Scientist: Which surface of the target does the binder cover?

Colleague: A largely hydrophobic patch where a helix lies beside the C-terminal strand of TusB, a sulfurtransferase complex subunit from unclassified Nitrospinota. The binder is a nanobody.

Scientist: Here are the sequences, each numbered sequentially rather than by an antibody scheme.

Target: MKILHILRDPNNKYAIEAITSHGIDNETELILMHDAVYLKISCAGVKTFACKNDVDTRGIKSAWETIDYDDIIKKVFESDLVTCW

Starting nanobody: QVQLVESGGGLVQAGGSLRLSCAASGRTSSIFLMAWFRQAPGKEREFVAAVFWDGSTYYADSVKGRFTISRDNAKNTVFLQMNSLKPEDTAVYYCAAVASDYLLSRGRNSKYWGQGTQVTVSS

Colleague: All the structures and outcomes are computed rather than measured, with each effect inferred by comparing scores of predicted interfaces. Each candidate mutates the reference, the best nanobody so far, and is judged against it.

Scientist: What happens with Leu33Asn in CDR1 plus Tyr58Ser in CDR2?

Colleague: The pair is predicted to be very damaging. Leu33 rests against target Ile73 and Phe77, and Tyr58 against target Met33 and Tyr69. With small polar replacements, no reliable binding arrangement emerges. Lost hydrophobic contact is a plausible cause, but neither mutation can be singled out.

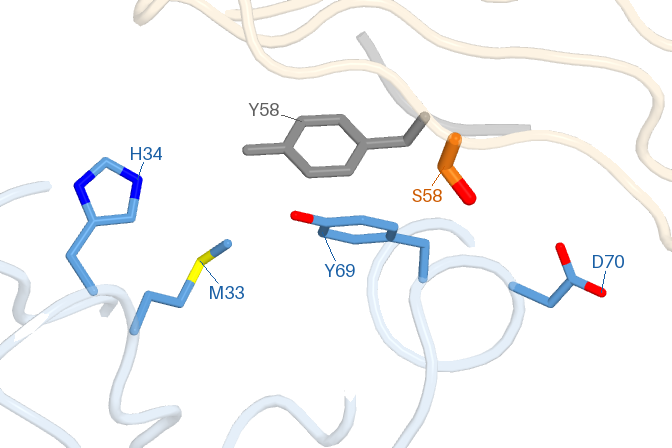
Tyr58Ser near target Met33, His34, Tyr69 and Asp70, with the old side chain gray, the new one orange and target residues blue. Each close-up shows one of several predicted models, with close polar atoms joined by dashes; the description keeps to bonds found in a majority of the models.

Scientist: And Lys111Phe, in CDR3?

Colleague: Predicted binding is reduced. Lys111 lies against target Phe77 and hydrogen bonds to the backbone of target Ser79. A phenyl ring cannot supply that bond, which may matter, though this candidate's placement is too uncertain to tell.

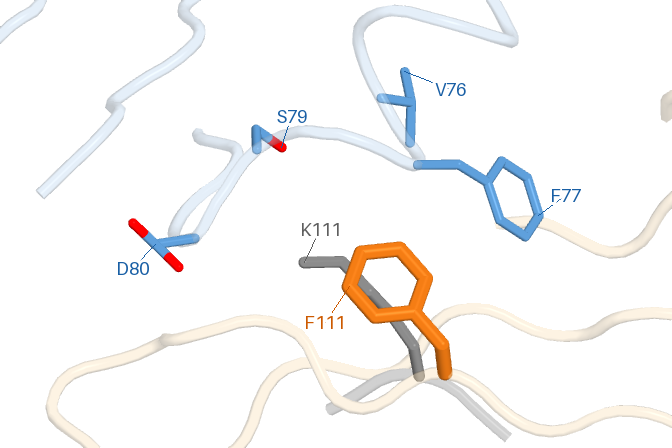
Lys111Phe with target Val76, Phe77, Ser79 and Asp80.

Scientist: How about Asp101Leu with Arg108Leu, both in CDR3?

Colleague: That is a better predicted binder, and it becomes the reference. Asp101 has no consistent contact, whereas Leu101 makes a backbone-to-backbone hydrogen bond with target Val82. Arg108 gives up its salt bridge to target Asp80, and Leu108 only grazes target Leu81. Binder Asn109 loses its hydrogen bond to the Val82 backbone, while binder Phe32 reaches target Ile6. A less charged loop may suit this hydrophobic strand, but the credit belongs to the pair.

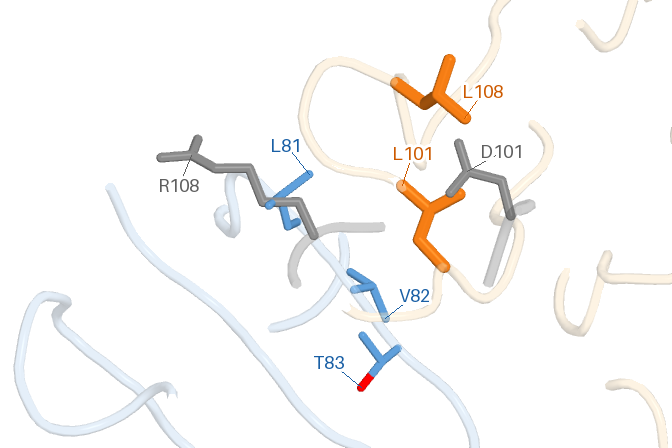
Arg108Leu and Asp101Leu near target Leu81, Val82 and Thr83, with the old binder laid onto the new pose.

Scientist: What does Phe52Leu do in CDR2?

Colleague: It is expected to give a weaker binder. Phe52 covers target Tyr69 and Ile73, while leucine just brushes target Met33. Binder Leu101 gains contact with target Leu81, but the smaller side chain at 52 seems unable to span the helix surface.

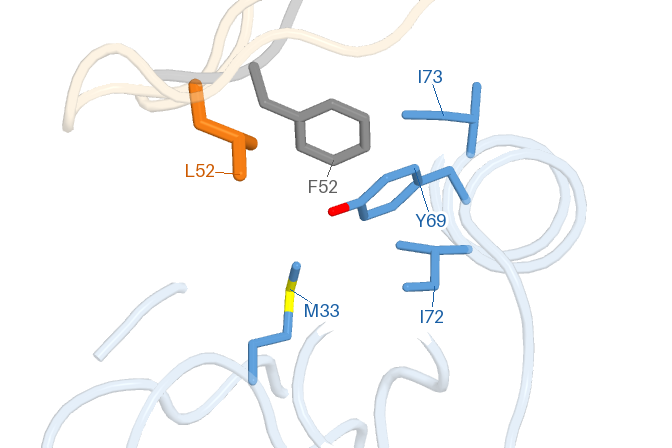
Phe52Leu among target Met33, Tyr69, Ile72 and Ile73.

Scientist: Suppose Trp53Thr in CDR2 is combined with Lys111His.

Colleague: Together they are predicted to be tolerated, and the reference stays. Threonine loses the tryptophan's contact with target Arg8. Histidine still touches target Phe77, and its hydrogen bonds go to the backbone of target Val76 and Ser79, where lysine's go to Phe77 and Ser79. Binder Leu101 also meets target Leu81, so gains and losses may cancel.

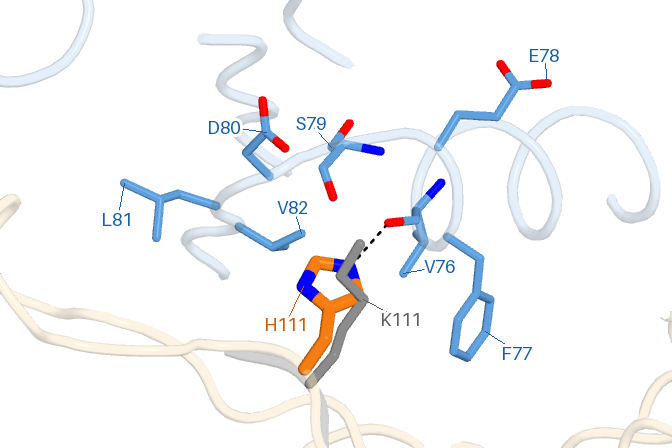
Lys111His beside the target segment from Val76 to Val82.

Scientist: What about Phe32Tyr in CDR1 with Ser100Arg in CDR3?

Colleague: That candidate is inferior by the score, and the nanobody shifts. Phe32 sits against target Ile6, Val82 and Cys84, but tyrosine meets target Arg8 and Met33 instead. Ser100 hydrogen bonds to the Cys84 backbone, whereas arginine bonds to the backbone of target Trp85 and leans on that residue. New backbone bonds form along the strand, yet binder Val98 loses target Val76. Either mutation could be responsible.

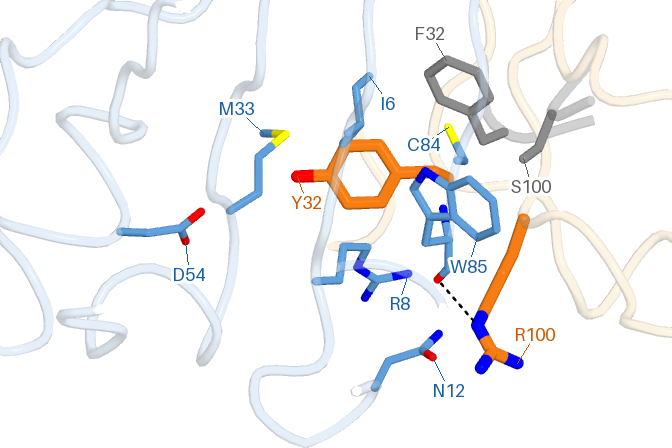
Phe32Tyr and Ser100Arg around target Ile6, Arg8, Met33, Cys84 and Trp85.

Scientist: And Tyr58Asp?

Colleague: Predicted binding is greatly improved, making this the new reference. Tyr58 touches target Tyr69 and Asp70 and hydrogen bonds to the latter. Aspartate lies against target Tyr69 and Ile73 and bonds to the Asp70 backbone, while binder Ala50 gains contact with Ile73. The shorter side chain may let CDR2 settle against the helix. The charges don't explain the gain, since Asp58 is near target Asp70 and binder Asp54 now approaches target Asp54.

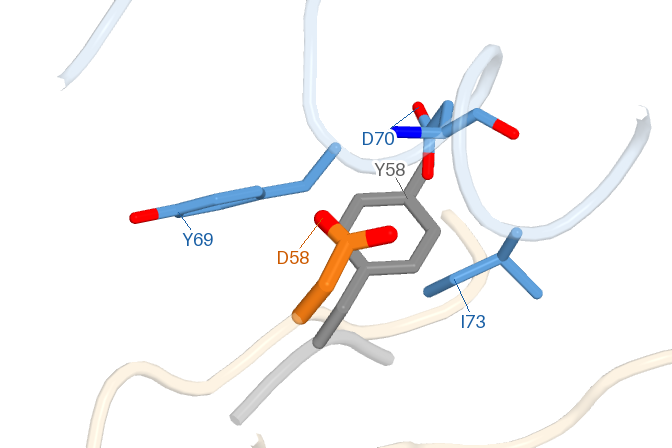
Tyr58Asp with target Tyr69, Asp70 and Ile73.

Scientist: What does Ser56Asp do in the same loop?

Colleague: Predicted binding is essentially unchanged. Both side chains touch target Tyr69 and hydrogen bond to it, so either small polar residue appears to serve. Ser56 stays.

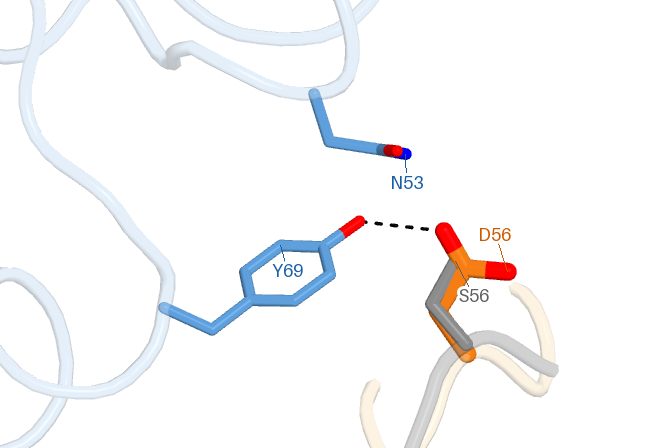
Ser56Asp near target Asn53 and Tyr69.

Scientist: How does Val98Met fare in CDR3?

Colleague: It is a much poorer predicted binder. Valine nestles against target Val76 and Phe77. Methionine keeps Val76 but trades Phe77 for target Val82. Binder Phe32 also exchanges target Met33 for Val82, and binder Lys111 loses its bond to the Val76 backbone. The longer chain probably disturbs a snug fit.

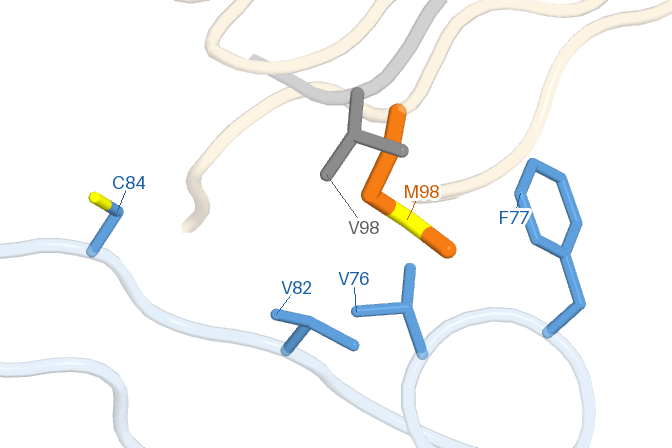
Val98Met among target Val76, Phe77, Val82 and Cys84.

Scientist: And Phe32Trp together with Asp58Tyr?

Colleague: The combination is far inferior by the score. Tryptophan keeps target Ile6 and Cys84 but loses the phenylalanine's contacts with target Arg8 and Met33. Tyr58 touches target Tyr69, Asp70 and Ile73 without aspartate's backbone bond. Binder Trp53 also loses Met33, and binder Ser56 its bond to Tyr69. Undoing Tyr58Asp could account for much of this, so tryptophan's own effect is unclear.

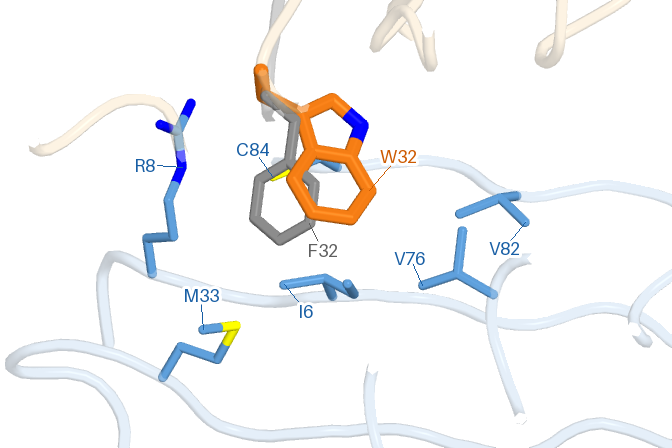
Phe32Trp with target Ile6, Arg8, Met33 and Cys84.

Scientist: What of Leu103Val, in CDR3?

Colleague: It is predicted to be tolerated, but isn't carried forward. Valine loses the leucine's contact with target Tyr14, while binder Leu104 picks up target Ile3, His22 and Leu81. This part of the loop seems able to swap one hydrophobic contact for another.

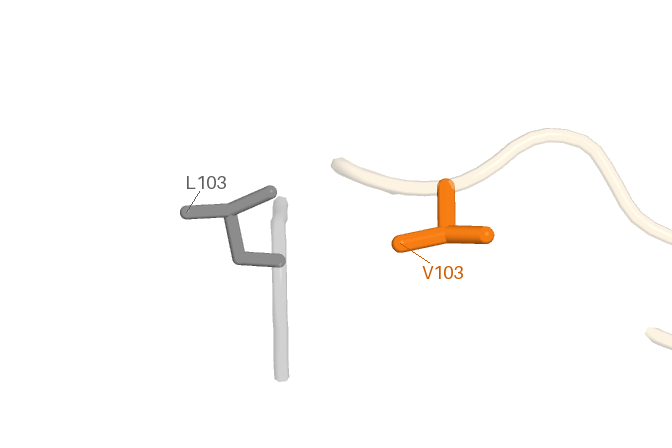
Leu103Val, with the old binder laid onto the new pose and no target residue close enough to draw.

Scientist: And Ser110Pro, further along that loop?

Colleague: The two designs are about level by the score, so serine stays. Ser110 touches target Val82 and hydrogen bonds to its backbone. Proline keeps only the contact, which suggests the bond contributes little.

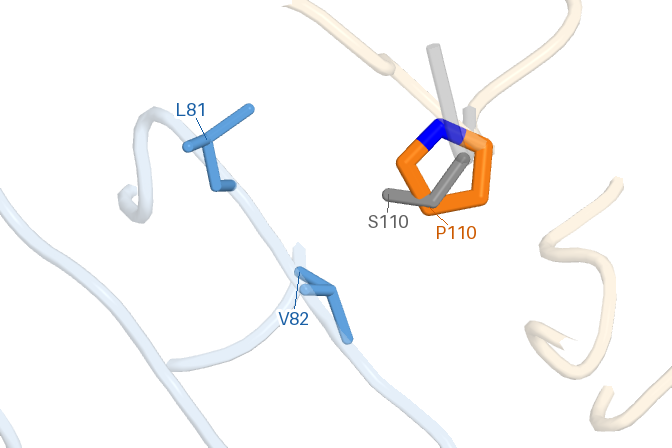
Ser110Pro beside target Leu81 and Val82.

Scientist: What about Ser110Arg?

Colleague: That is predicted to be advantageous, and it becomes the reference. Arginine gives up the serine's interactions with target Val82 and finds no lasting partner, so the contacts don't explain the gain.

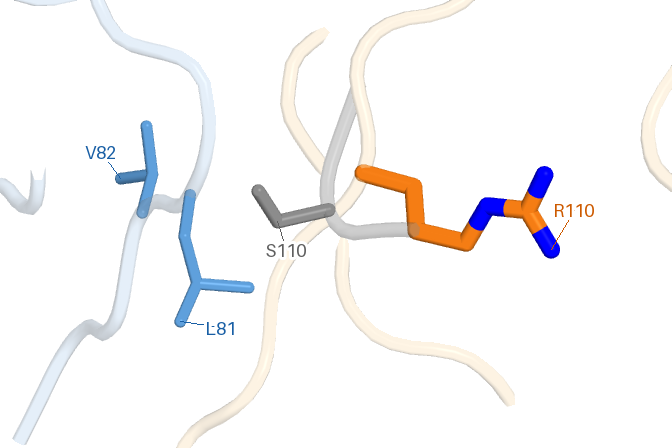
Ser110Arg near target Leu81 and Val82.

Scientist: How does Gly107Asn compare, also in CDR3?

Colleague: Predicted binding is about the same, and Gly107 stays. Both residues make a backbone-to-backbone hydrogen bond with target Cys84, which needs no particular side chain. Asparagine adds contact with target Trp85, to no evident benefit.

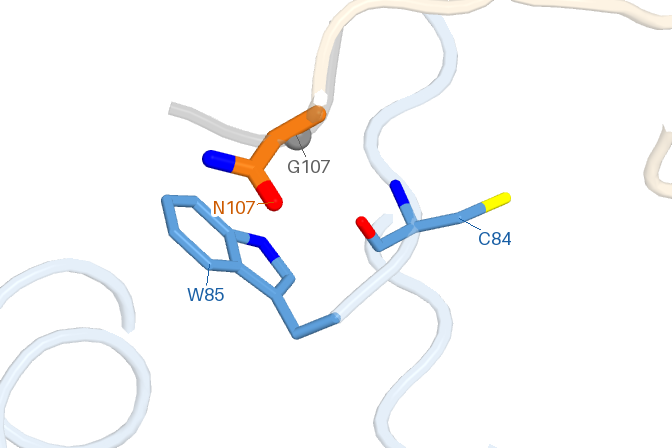
Gly107Asn with target Cys84 and Trp85.

Scientist: What does Phe32Tyr do on its own?

Colleague: It is expected to make a much weaker binder. Phe32 fits among target Ile6, Arg8, Met33 and Cys84, and the tyrosine version has no dependable placement. The added hydroxyl may be hard to accommodate in that mostly nonpolar site, which would also fit the earlier result with Ser100Arg.

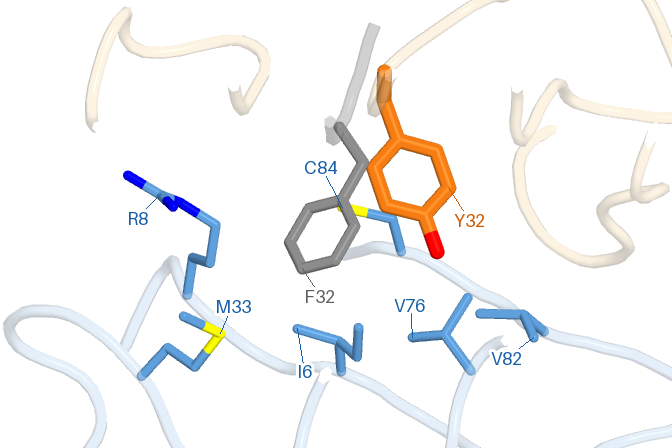
Phe32Tyr among target Ile6, Arg8, Met33 and Cys84.

Scientist: And Phe52Leu on the present reference?

Colleague: Predicted binding is sharply reduced. Phe52 now spans target Met33, Tyr69 and Ile73, and leucine retains only Tyr69. Binder Phe32 loses Met33 too, and binder Ser56 its bond to Tyr69. The ring may support its neighbours as well as covering the helix.

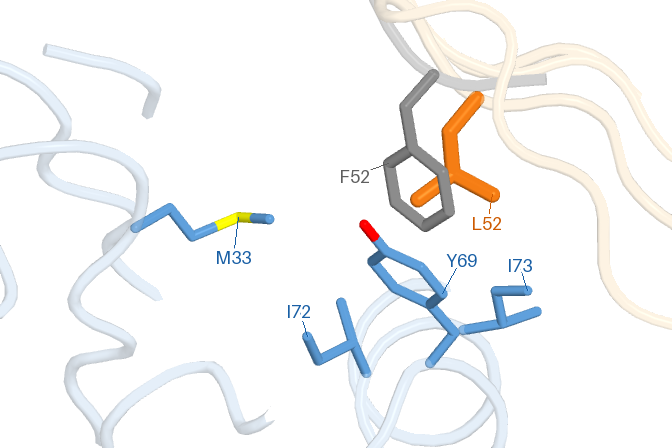
Phe52Leu with target Met33, Tyr69, Ile72 and Ile73.

Scientist: What happens with Leu33Ile?

Colleague: It is predicted to be highly damaging. Leu33 lies against target Phe77, while with isoleucine the complex cannot be placed reliably. The two are the same size and similarly hydrophobic, so branching nearer the backbone may be the problem.

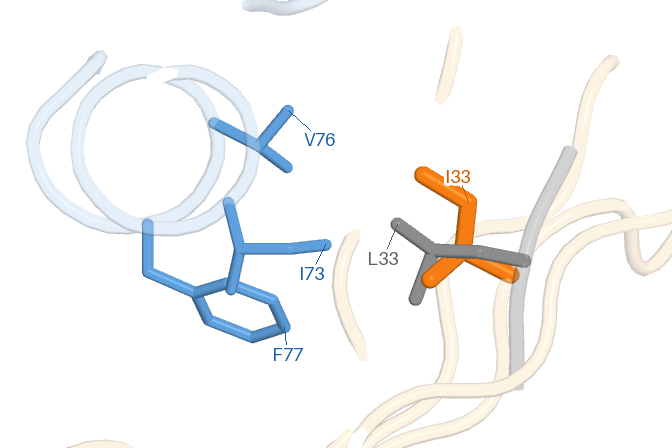
Leu33Ile near target Ile73, Val76 and Phe77.

Scientist: And Lys111His alone?

Colleague: Here it gives a far poorer predicted binder. Lysine hydrogen bonds to the backbone of target Val76, Phe77 and Ser79, apparently capping the helix end. Histidine only touches Phe77. The nanobody shifts, and despite new contacts from its Val98 and Ser100, its Gly107 loses target Cys84 and its Leu108 loses target Leu81. Histidine did make backbone bonds in the earlier candidate with Trp53Thr, so its effect seems to depend on the surrounding sequence.

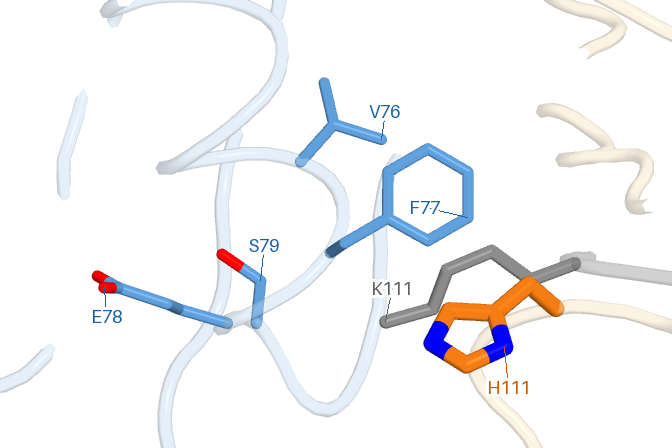
Lys111His beside target Val76, Phe77, Glu78 and Ser79.

Scientist: Which design is best overall?

Colleague: The one carrying Tyr58Asp, Asp101Leu, Arg108Leu and Ser110Arg. It is expected to be a much stronger binder than the starting nanobody, and its interface is predicted with confidence.

Final nanobody: QVQLVESGGGLVQAGGSLRLSCAASGRTSSIFLMAWFRQAPGKEREFVAAVFWDGSTDYADSVKGRFTISRDNAKNTVFLQMNSLKPEDTAVYYCAAVASLYLLSRGLNRKYWGQGTQVTVSS

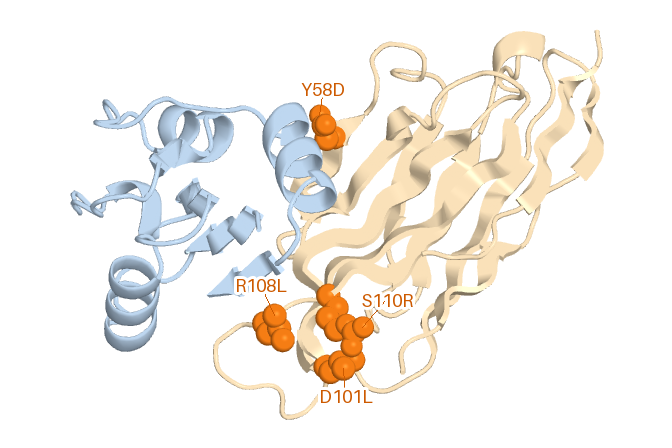
The whole final complex, with the target pale blue, the binder pale orange and side chains that differ from the start as orange spheres.

Scientist: So what does this target want from a binder?

Colleague: The predictions favor a closely fitted hydrophobic surface around target Phe77, formed by binder Leu33, Ala96 and Val98 with framework Phe37 and Trp113. They favor phenylalanine at binder position 32, facing target Ile6, Met33 and Cys84, and at 52, across target Tyr69 and Ile73. Beside that helix, aspartate does better than tyrosine at binder position 58, and lysine at 111 suits the backbone carbonyls at the helix end.

Along the target strand, they favor backbone hydrogen bonds from binder Gly107 and Asn109 to Cys84 and Val82, the leucines at 101 and 108 as a pair, and arginine at 110 for reasons that remain unclear. Binder positions 56, 103 and 107 accept the alternatives tried. What they disfavor is reshaping the core, even conservatively, with tyrosine at 32, isoleucine at 33, leucine at 52 or methionine at 98, or losing the helix-end hydrogen bonds from position 111.